Reading a binder against a DinB-like domain, one change at a time

The target is a DinB-like domain-containing protein from Bacteroidota, and the binder is a 75-residue minibinder. The surface it covers is built mostly from helices, with a few loops at the edge. It mixes exposed tyrosines and a proline with a cluster of histidines, and scatters acidic and basic side chains among them. Every pose and outcome here is a structure model's expectation, not a measurement, and real binding may differ.

Target: MEVTKAEIYQTEYKPYYDLYLQRVSSETNLLEALDQKEELINFFNTIPKNKLGFRYAPNKWTPKQILQHLIDTERIFMNRALRFARKDFTELPSYDENDYAEHCFSNHRTLEDLVEEFQALRISSIYLFKSFENEMLTNIGQASGGPFSVRVLPFILCGHQKHHIHIIKERYL

Starting binder: SLLDIIKGMKRMNLPLNDGYILTAASRVTKDGKLYYLFLAKDKKSGEQYYAFIPEDEKPDEDDIIDNLKEFDDQW

Here is the predicted structure of the unmutated complex.
């Protein structure tokens, strides 16, 4: 699994995802991108307890809602990866991240519970990608009105994780 | 989320006033209405921004700059 972020063509994703991909170094390989779970876990464990339910302005998410959003996004992206790697090119729907964040009840979960779910999910994602033949990694499907290659999804998740760490540092702490 | 309704986003590299570069544009539908979504970056810092403007307002370069917002927790 030697695919690096530098090998990703711009035709493999919508330009919007440059927001996340720019946070990932060119030399990062696919499995390294997924193996960033300790960065997130360690960061969230440093957040003061009284900030885990904090909103820096009306209608903004809490850090717990952000962690749930990261979990939910990974589940959606891994379903896309699985389907496209299995040559199931059914066009997949978008989802409303705000509705998911409002209906998840994550503020009533402990941080420890959320972190354990994230860790289990990321371990599953790593095994999923390890199971793919190299030729499946360049498959491109359609989701949320645009292209995704199987191989771009781990790099987007890595950058997405870094984006939210940055937002919490800048606006919540 | 704007991510879920964006179609046909075009890449570009167009200098704007005040040190911004327009890097992408798309048309989106929200609540039955058409909008432009513009992506821009600050040339000096590289920091990224977006503007979300109704299509019927026929925005020009200054309208884009005046409507630039930072990405936040909901992206």
């Amino acid at each position: 699994m030697e695919v690096t972020k530098a090998e990703i063509y711009q035709t493999e994703y919508k330009p919007y995802y440059d927001l996340y991909l720019q946070r990932v170094s060119s030399e990062t390989n696919l499995l390294e991108a997924l193996d960033q779970k300790e960065e997130l876990i360690n960061f969230f464990n440093t957040i003061p307890k009284n900030k885990l339910g904090f909103r820096y302005a009306p209608n903004k998410w809490t850090p717990k809602q952000i962690l749930q959003h990261l979990i939910d996004t990974e589940r959606i992206f891994m379903n896309r990866a699985l389907r496209f790697a299995r040559k199931d090119f059914t066009e997949l729907p978008s989802y409303d991240e705000n509705d998911y964040a409002e209906h998840c009840f994550s503020n009533h979960r402990t941080l420890e519970d959320l972190v354990e779910e994230f860790q289990a999910l990321r371990i599953s994602s790593i095994y999923l990608f390890k199971s793919f033949e190299n030729e499946m990694l360049t498959n491109i499907g359609q989701a949320s009105g645009g292209p995704f290659s199987v191989r771009v999804l781990p790099f987007i998740l890595c950058g997405h994780q870094k984006h939210h760490i940055h937002i919490i540092k800048e606006r919540y702490l | 989320s704007l991510l879920d309704i964006i179609k046909g986003m075009k890449r570009m590299n167009l200098p704007l006033n005040d040190g911004y570069i327009l890097t992408a544009a798309s048309r989106v539908t929200k609540d039955g209405k058409l909008y432009y979504l513009f992506l821009a970056k600050d040339k000096k810092s590289g920091e990224q921004y977006y503007a979300f403007i109704p299509e019927d307002e026929k925005p020009d370069e200054d309208d884009i700059i005046d409507n630039l917002k930072e990405f936040d927790d909901q992206w």

On the target, Gln10 to Arg23 form one long stretch of contact, Asn59 to Trp61 a loop, Ser94 to Asn98 another patch, and His160 to Tyr172 a helical side. Each round alters the template, meaning the best design so far, and a change is kept only if it ranks better.

1. Is leucine in place of Arg11, together with aspartate in place of Glu70, deleterious to binding of the target? Both sit in binder loops. Yes, the pair is predicted to be deleterious, and the template stays. Arg11 hydrogen-bonds to the target's Gln10 and Tyr13, packs on Gln10 and Pro15, and pairs with Asp18; Glu70 pairs with Arg171. With both changed, the model finds no convincing placement. Leucine cannot replace a positive charge, which may matter here, but the shorter acid could share the blame.

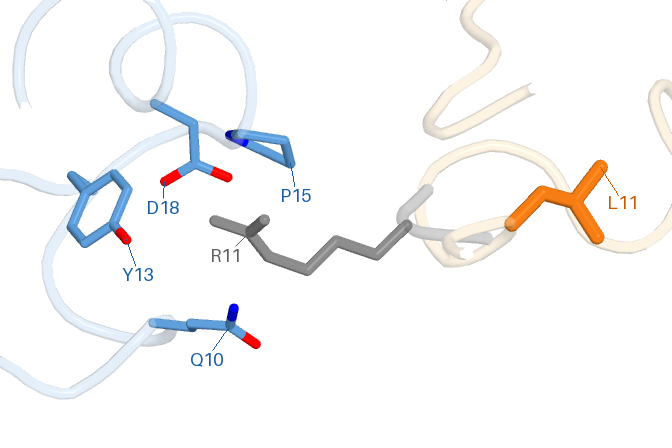
Leucine in place of Arg11, laid onto the earlier design's pose: old side chain gray, new one orange, and the target's Gln10, Tyr13, Pro15 and Asp18 blue. The close-ups each come from a single predicted structure, whose polar contacts are dashed; the text goes by what most predictions agree on, which may be fewer bonds.

2. My supervisor asked me to check this one: is the version with tyrosine in place of Gln48, in strand 4, a better binder than the template? Yes, it is predicted to be the better binder, and it becomes the template. Gln48 makes a hydrogen bond to the target's Gln22. Tyr48 instead packs on Asp18, Leu19 and Gln22, and the neighboring Glu47 gains a salt bridge with Arg23. The larger aromatic side chain probably helps by covering more of this surface.

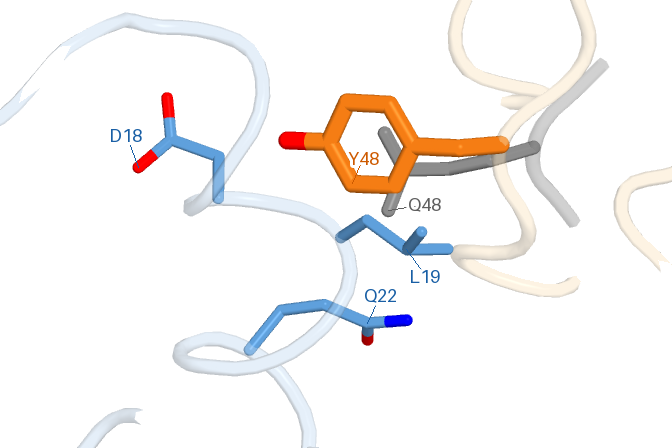
Tyrosine in place of Gln48, with the target's Asp18, Leu19 and Gln22.

3. With respect to the target, would you kindly let me know whether glutamine in place of Glu47 plus tryptophan in place of Tyr48, both in strand 4, is predicted to improve on the template? No, it is a large step backward, and the template stays. Glu47 had its salt bridge with the target's Arg23, and Tyr48 its packing on Asp18, Leu19 and Gln22. The model now has no pose it trusts. Glutamine has no charge to offer Arg23, a likely part of the loss, though the bulkier tryptophan may contribute too.

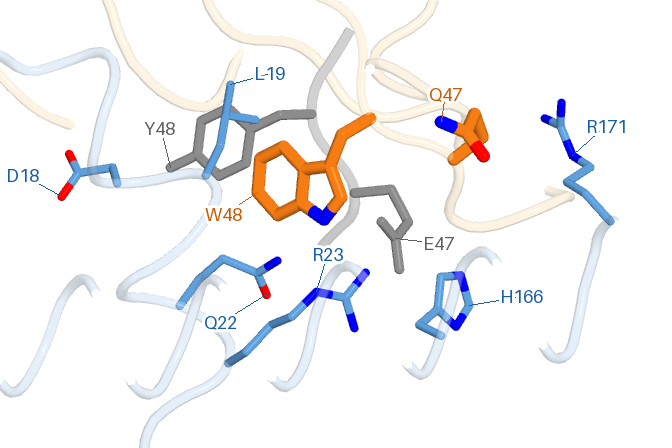
Tryptophan in place of Tyr48 and glutamine in place of Glu47, with the target's Asp18, Leu19, Gln22, Arg23, His166 and Arg171.

4. Could isoleucine in place of Leu3, in helix 1, and alanine in place of Glu47, in strand 4, cost the binder some of its grip on the target? Yes, the predicted grip loosens badly, and the template stays. Leu3 packs on the target's Tyr16, while Glu47 pairs with Arg23. Neither contact can be placed with confidence afterward. Alanine removes the charge facing Arg23, a plausible reason, but the two changes cannot be separated.

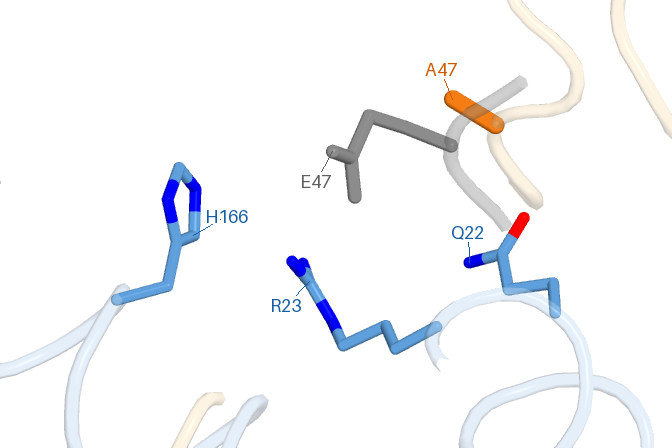
Alanine in place of Glu47, with the target's Gln22, Arg23 and His166.

5. Does the variant with glutamate in place of Leu2, in helix 1, retain less affinity for the target than the template? No, it is predicted to hold more, and it is carried forward. Leu2 has no steady contact with the target. Glu2 lies near Glu97, a like charge that should not help by itself. Elsewhere, though, the binder's Leu3 now packs on Ser94, and Ile6 on Lys14 and Tyr17. The gain may come from this resettled helix rather than from Glu2's own contact.

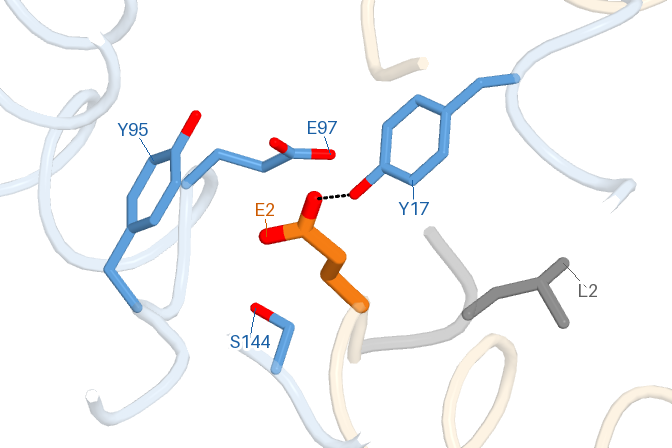
Glutamate in place of Leu2, with the old binder laid onto the new pose, and the target's Tyr17, Tyr95, Glu97 and Ser144.

6. Real talk, is glutamine in place of Glu57, in a binder loop, bad news for binding? It is neutral news: the predicted ranking is about the same, so the template stays. Neither side chain steadily touches the target. Contacts shuffle at the other end, where Ser1 and Glu2 gain polar partners while Leu3 loses Ser94 and Ile6 loses Lys14. Losing a charge away from the interface probably matters little.

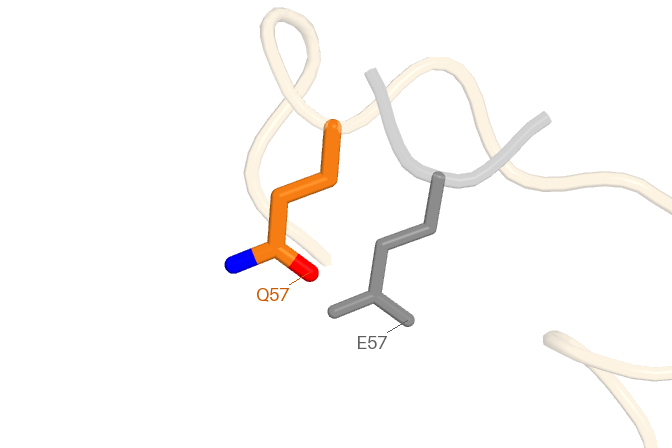
Glutamine in place of Glu57, with no target residue close enough to be drawn.

7. Is proline in place of Asp73, with lysine in place of Gln74, deleterious to binding of the target? These are neighbors in the binder's final loop. Yes, strongly so by prediction, and the template stays. Asp73 hydrogen-bonds to the target's Tyr56 and Tyr172 and to the backbone of Trp61; Pro73 only packs on His164. Lys74 keeps Gln74's bond to the backbone of Asn59 and its packing on Trp61. Proline's side chain cannot hydrogen-bond, which fits the loss, though lysine's share is unknown.

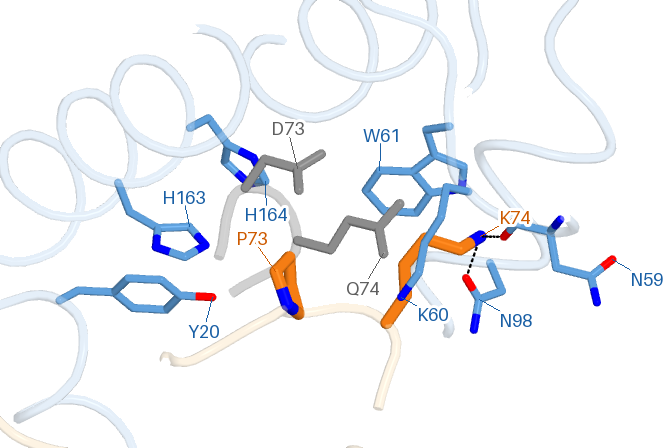
Proline in place of Asp73 and lysine in place of Gln74, with the old binder laid onto the new pose, and the target's Tyr20, Asn59, Lys60, Trp61, Asn98, His163 and His164.

8. A colleague would be grateful for your help: is the version with glutamine in place of Trp75, the binder's last residue, a better binder than the template? No, it is predicted to be a far poorer one, and the template stays. Trp75 packs on the target's Tyr16, and its backbone bonds to Tyr20 and His164. Gln75 keeps the backbone bond to Tyr20 and finds new ones to His69 and His160, but the packing is gone. The lost aromatic surface is the likely reason, since backbone bonds remain.

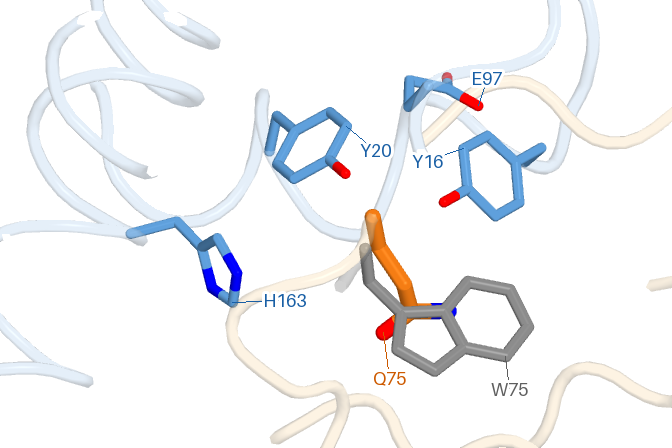
Glutamine in place of Trp75, with the target's Tyr16, Tyr20, Glu97 and His163.

9. Would you kindly say whether alanine in place of Leu37, in strand 3, with lysine in place of Glu70, in a loop, is predicted to improve on the template? Yes, it is an improvement, and both changes are carried forward. Residue 37 has no steady target contact before or after. Glu70 gives up its salt bridge with the target's Arg171, but also its closeness to Glu170, a like charge. Meanwhile Lys7 pairs with Glu97, and both Lys7 and Leu3 pack on Tyr16, while Ile6 loses Lys14 and Tyr17. The new charge pair may help, but the contacts don't show which change earns the gain.

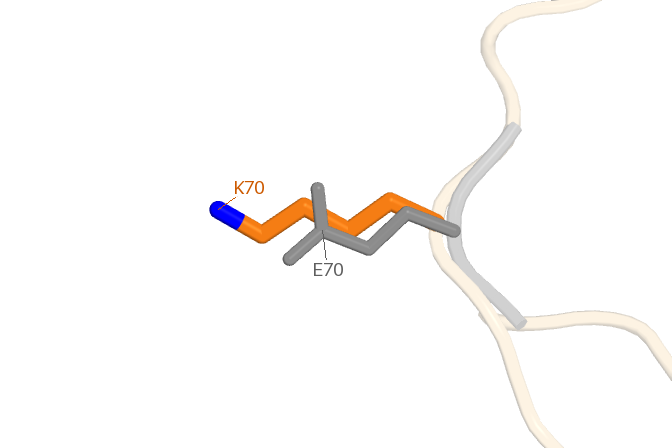
Lysine in place of Glu70, with the old binder laid onto the new pose and no target residue close enough to be drawn.

10. Could tyrosine in place of Leu39, in strand 3, and leucine in place of Phe71, in a loop, cost the binder some of its grip? Yes, the predicted grip loosens greatly, and the template stays. Leu39 packs on the target's Pro15 and Leu19; Phe71 packs on Leu19, Tyr20 and His163. No reliable pose survives the pair. A larger, more polar side chain at one site and a lost aromatic ring at the other could each disturb this packing.

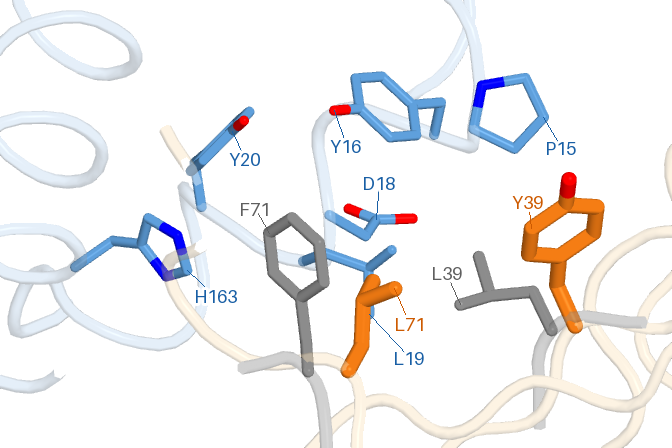
Leucine in place of Phe71 and tyrosine in place of Leu39, laid onto the earlier design's pose, with the target's Pro15, Tyr16, Asp18, Leu19, Tyr20 and His163.

11. Does the variant with valine in place of Ala24, in strand 2, and tyrosine in place of Trp75 retain less affinity for the target? Yes, far less by prediction, and the template stays. Ala24 packs on the target's Pro15, and Trp75's backbone bonds to Tyr20, His69, His160 and His164. The model cannot settle the new version. Tyrosine is aromatic but smaller than tryptophan, so size may matter at the end of the chain; the bulkier valine is an equally open suspect.

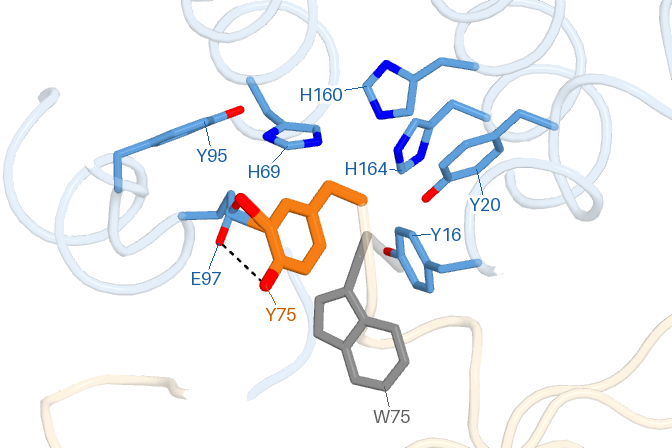
Tyrosine in place of Trp75, with the target's Tyr16, Tyr20, His69, Tyr95, Glu97, His160 and His164.

12. Real talk, is phenylalanine in place of Arg11 bad news for binding? Yes, predicted binding suffers heavily, and the template stays. Phe11 still packs on the target's Gln10 and Pro15 and adds Tyr13 and Lys14. What disappears is Arg11's salt bridge with Asp18 and its hydrogen bonds to the backbones of Gln10 and Tyr13. More packing apparently does not make up for the missing charge.

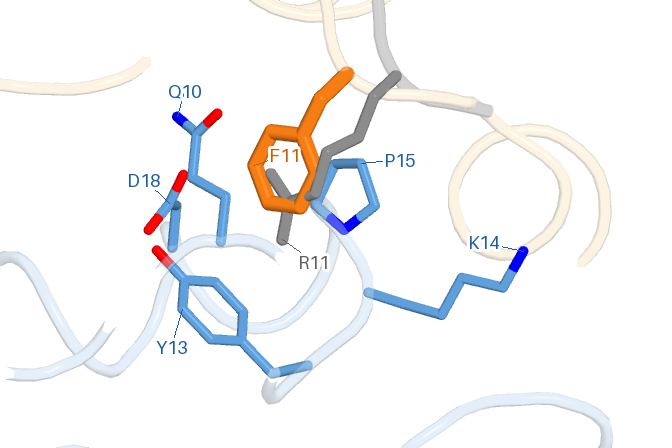
Phenylalanine in place of Arg11, with the target's Gln10, Tyr13, Lys14, Pro15 and Asp18.

13. Is lysine in place of Tyr48 deleterious to binding of the target? Yes, severely so by prediction, and the template stays. Tyr48 packs on the target's Asp18 and Gln22, and its backbone bonds to Gln22. With lysine the placement becomes unreliable. A positive charge might seem welcome near Asp18, so the loss suggests that the aromatic ring counts for more here.

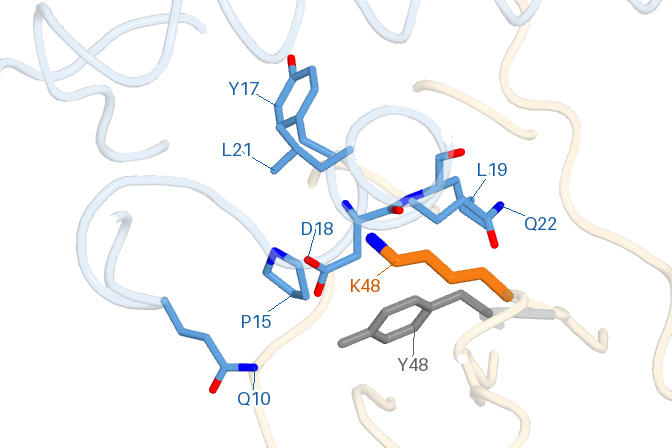
Lysine in place of Tyr48, laid onto the earlier design's pose, with the target's Gln10, Pro15, Tyr17, Asp18, Leu19, Leu21 and Gln22.

14. My supervisor asks again: is the version with tyrosine in place of Asp73 a better binder than the template? No, they are predicted to be roughly on par, so the template stays. In this template Asp73 has only a backbone bond to the target's His163, and Tyr73 keeps it. Trp75 gains packing on Glu97 but loses backbone bonds to His69 and His160. The surviving backbone bond, which needs no particular side chain, may explain the tie.

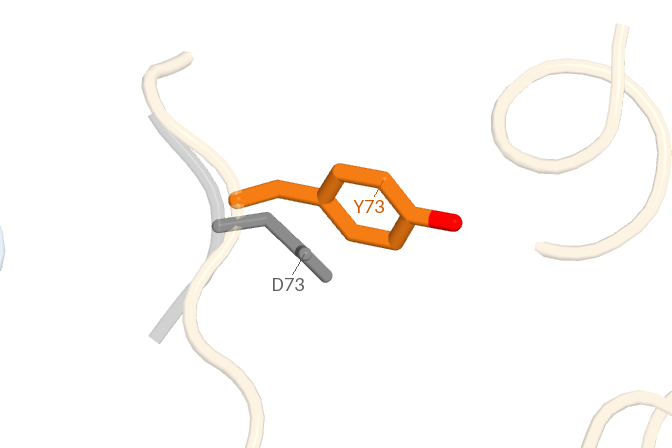
Tyrosine in place of Asp73, with no target residue close enough to be drawn.

15. Would you kindly let me know whether lysine in place of Gly46, in strand 4, with glutamate in place of Lys70, is predicted to improve on the template? Yes, it is an improvement, and both changes are carried forward. Lys46 makes only slight contact with the target's Gln22. Glu70 regains the salt bridge with Arg171, Glu47 again pairs with Arg23, and Tyr48 packs on Leu19. In exchange, Leu3 leaves Tyr16 and Arg11 loses its bonds to the backbones of Gln10 and Tyr13. Opposite charges meeting at Arg171 may help, but Lys46's part is not isolated.

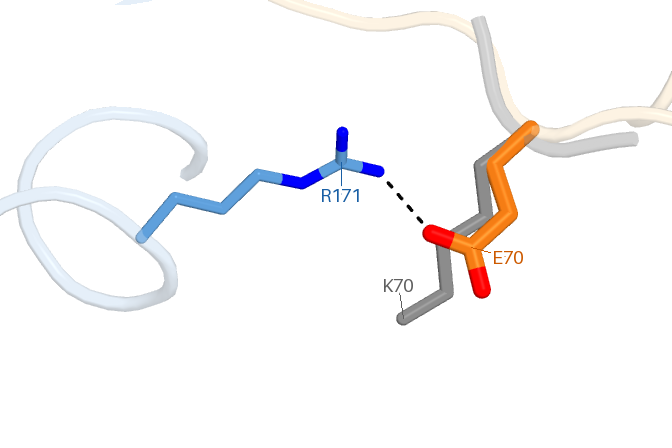
Glutamate in place of Lys70, with the old binder laid onto the new pose, and the target's Arg171.

16. Could valine in place of Arg11 and isoleucine in place of Tyr48 cost the binder some of its grip on the target? Yes, the predicted grip loosens drastically, and the template stays. Arg11 pairs with the target's Asp18 and hydrogen-bonds to Gln10; Tyr48 packs on Asp18, Leu19 and Gln22. No dependable pose remains. The pair removes both a charge and an aromatic ring, and either loss could be responsible.

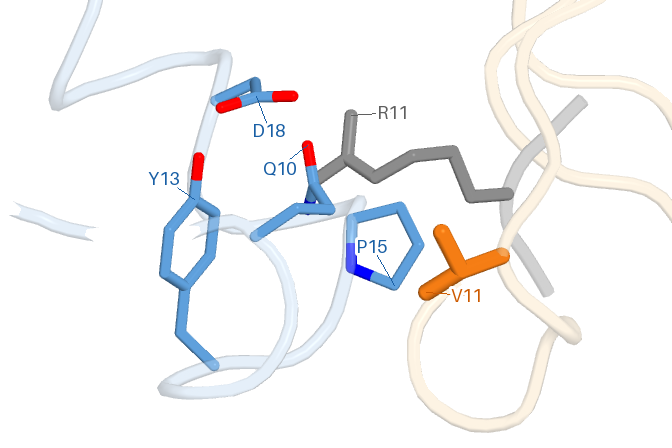
Valine in place of Arg11, with the target's Gln10, Tyr13, Pro15 and Asp18.

The best design overall is the one from round 15, predicted to rank far above the start. It carries Glu2, Ala37, Lys46 and Tyr48, with glutamate back at position 70.

Final binder: SELDIIKGMKRMNLPLNDGYILTAASRVTKDGKLYYAFLAKDKKSKEYYYAFIPEDEKPDEDDIIDNLKEFDDQW

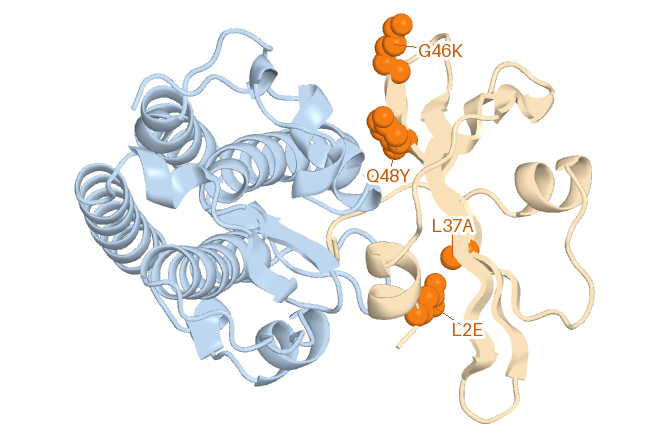
The whole final complex, target pale blue and binder pale orange, with the side chains that differ from the start as orange spheres.

So what does this target want from a binder? The predictions favor arginine at position 11, where it meets Asp18: phenylalanine fails alone, and leucine and valine fail in pairs. They favor tyrosine at 48, over Asp18, Leu19 and Gln22. Glutamine ranks lower there and lysine much lower, while tryptophan and isoleucine fail only alongside other changes. Tryptophan at 75 looks important beside Tyr16, since glutamine alone is costly and tyrosine fails in a pair.

Other lessons are softer. An acid at 47 suits Arg23, though both of its replacements came with a second change. Leu39 and Phe71 seem worth keeping as greasy contacts, but they were only changed together. Position 70 is ambiguous: glutamate can pair with Arg171, yet lysine also appeared in an improved design. At 73, aspartate can reach Tyr56 and Tyr172, and tyrosine is tolerated in one template, while proline is risky, at least beside Lys74. Glutamate is favored over leucine at position 2, and position 57 appears indifferent to charge. Above all, the predictions advise against giving up the charge at 11 or the aromatic rings at 48 and 75.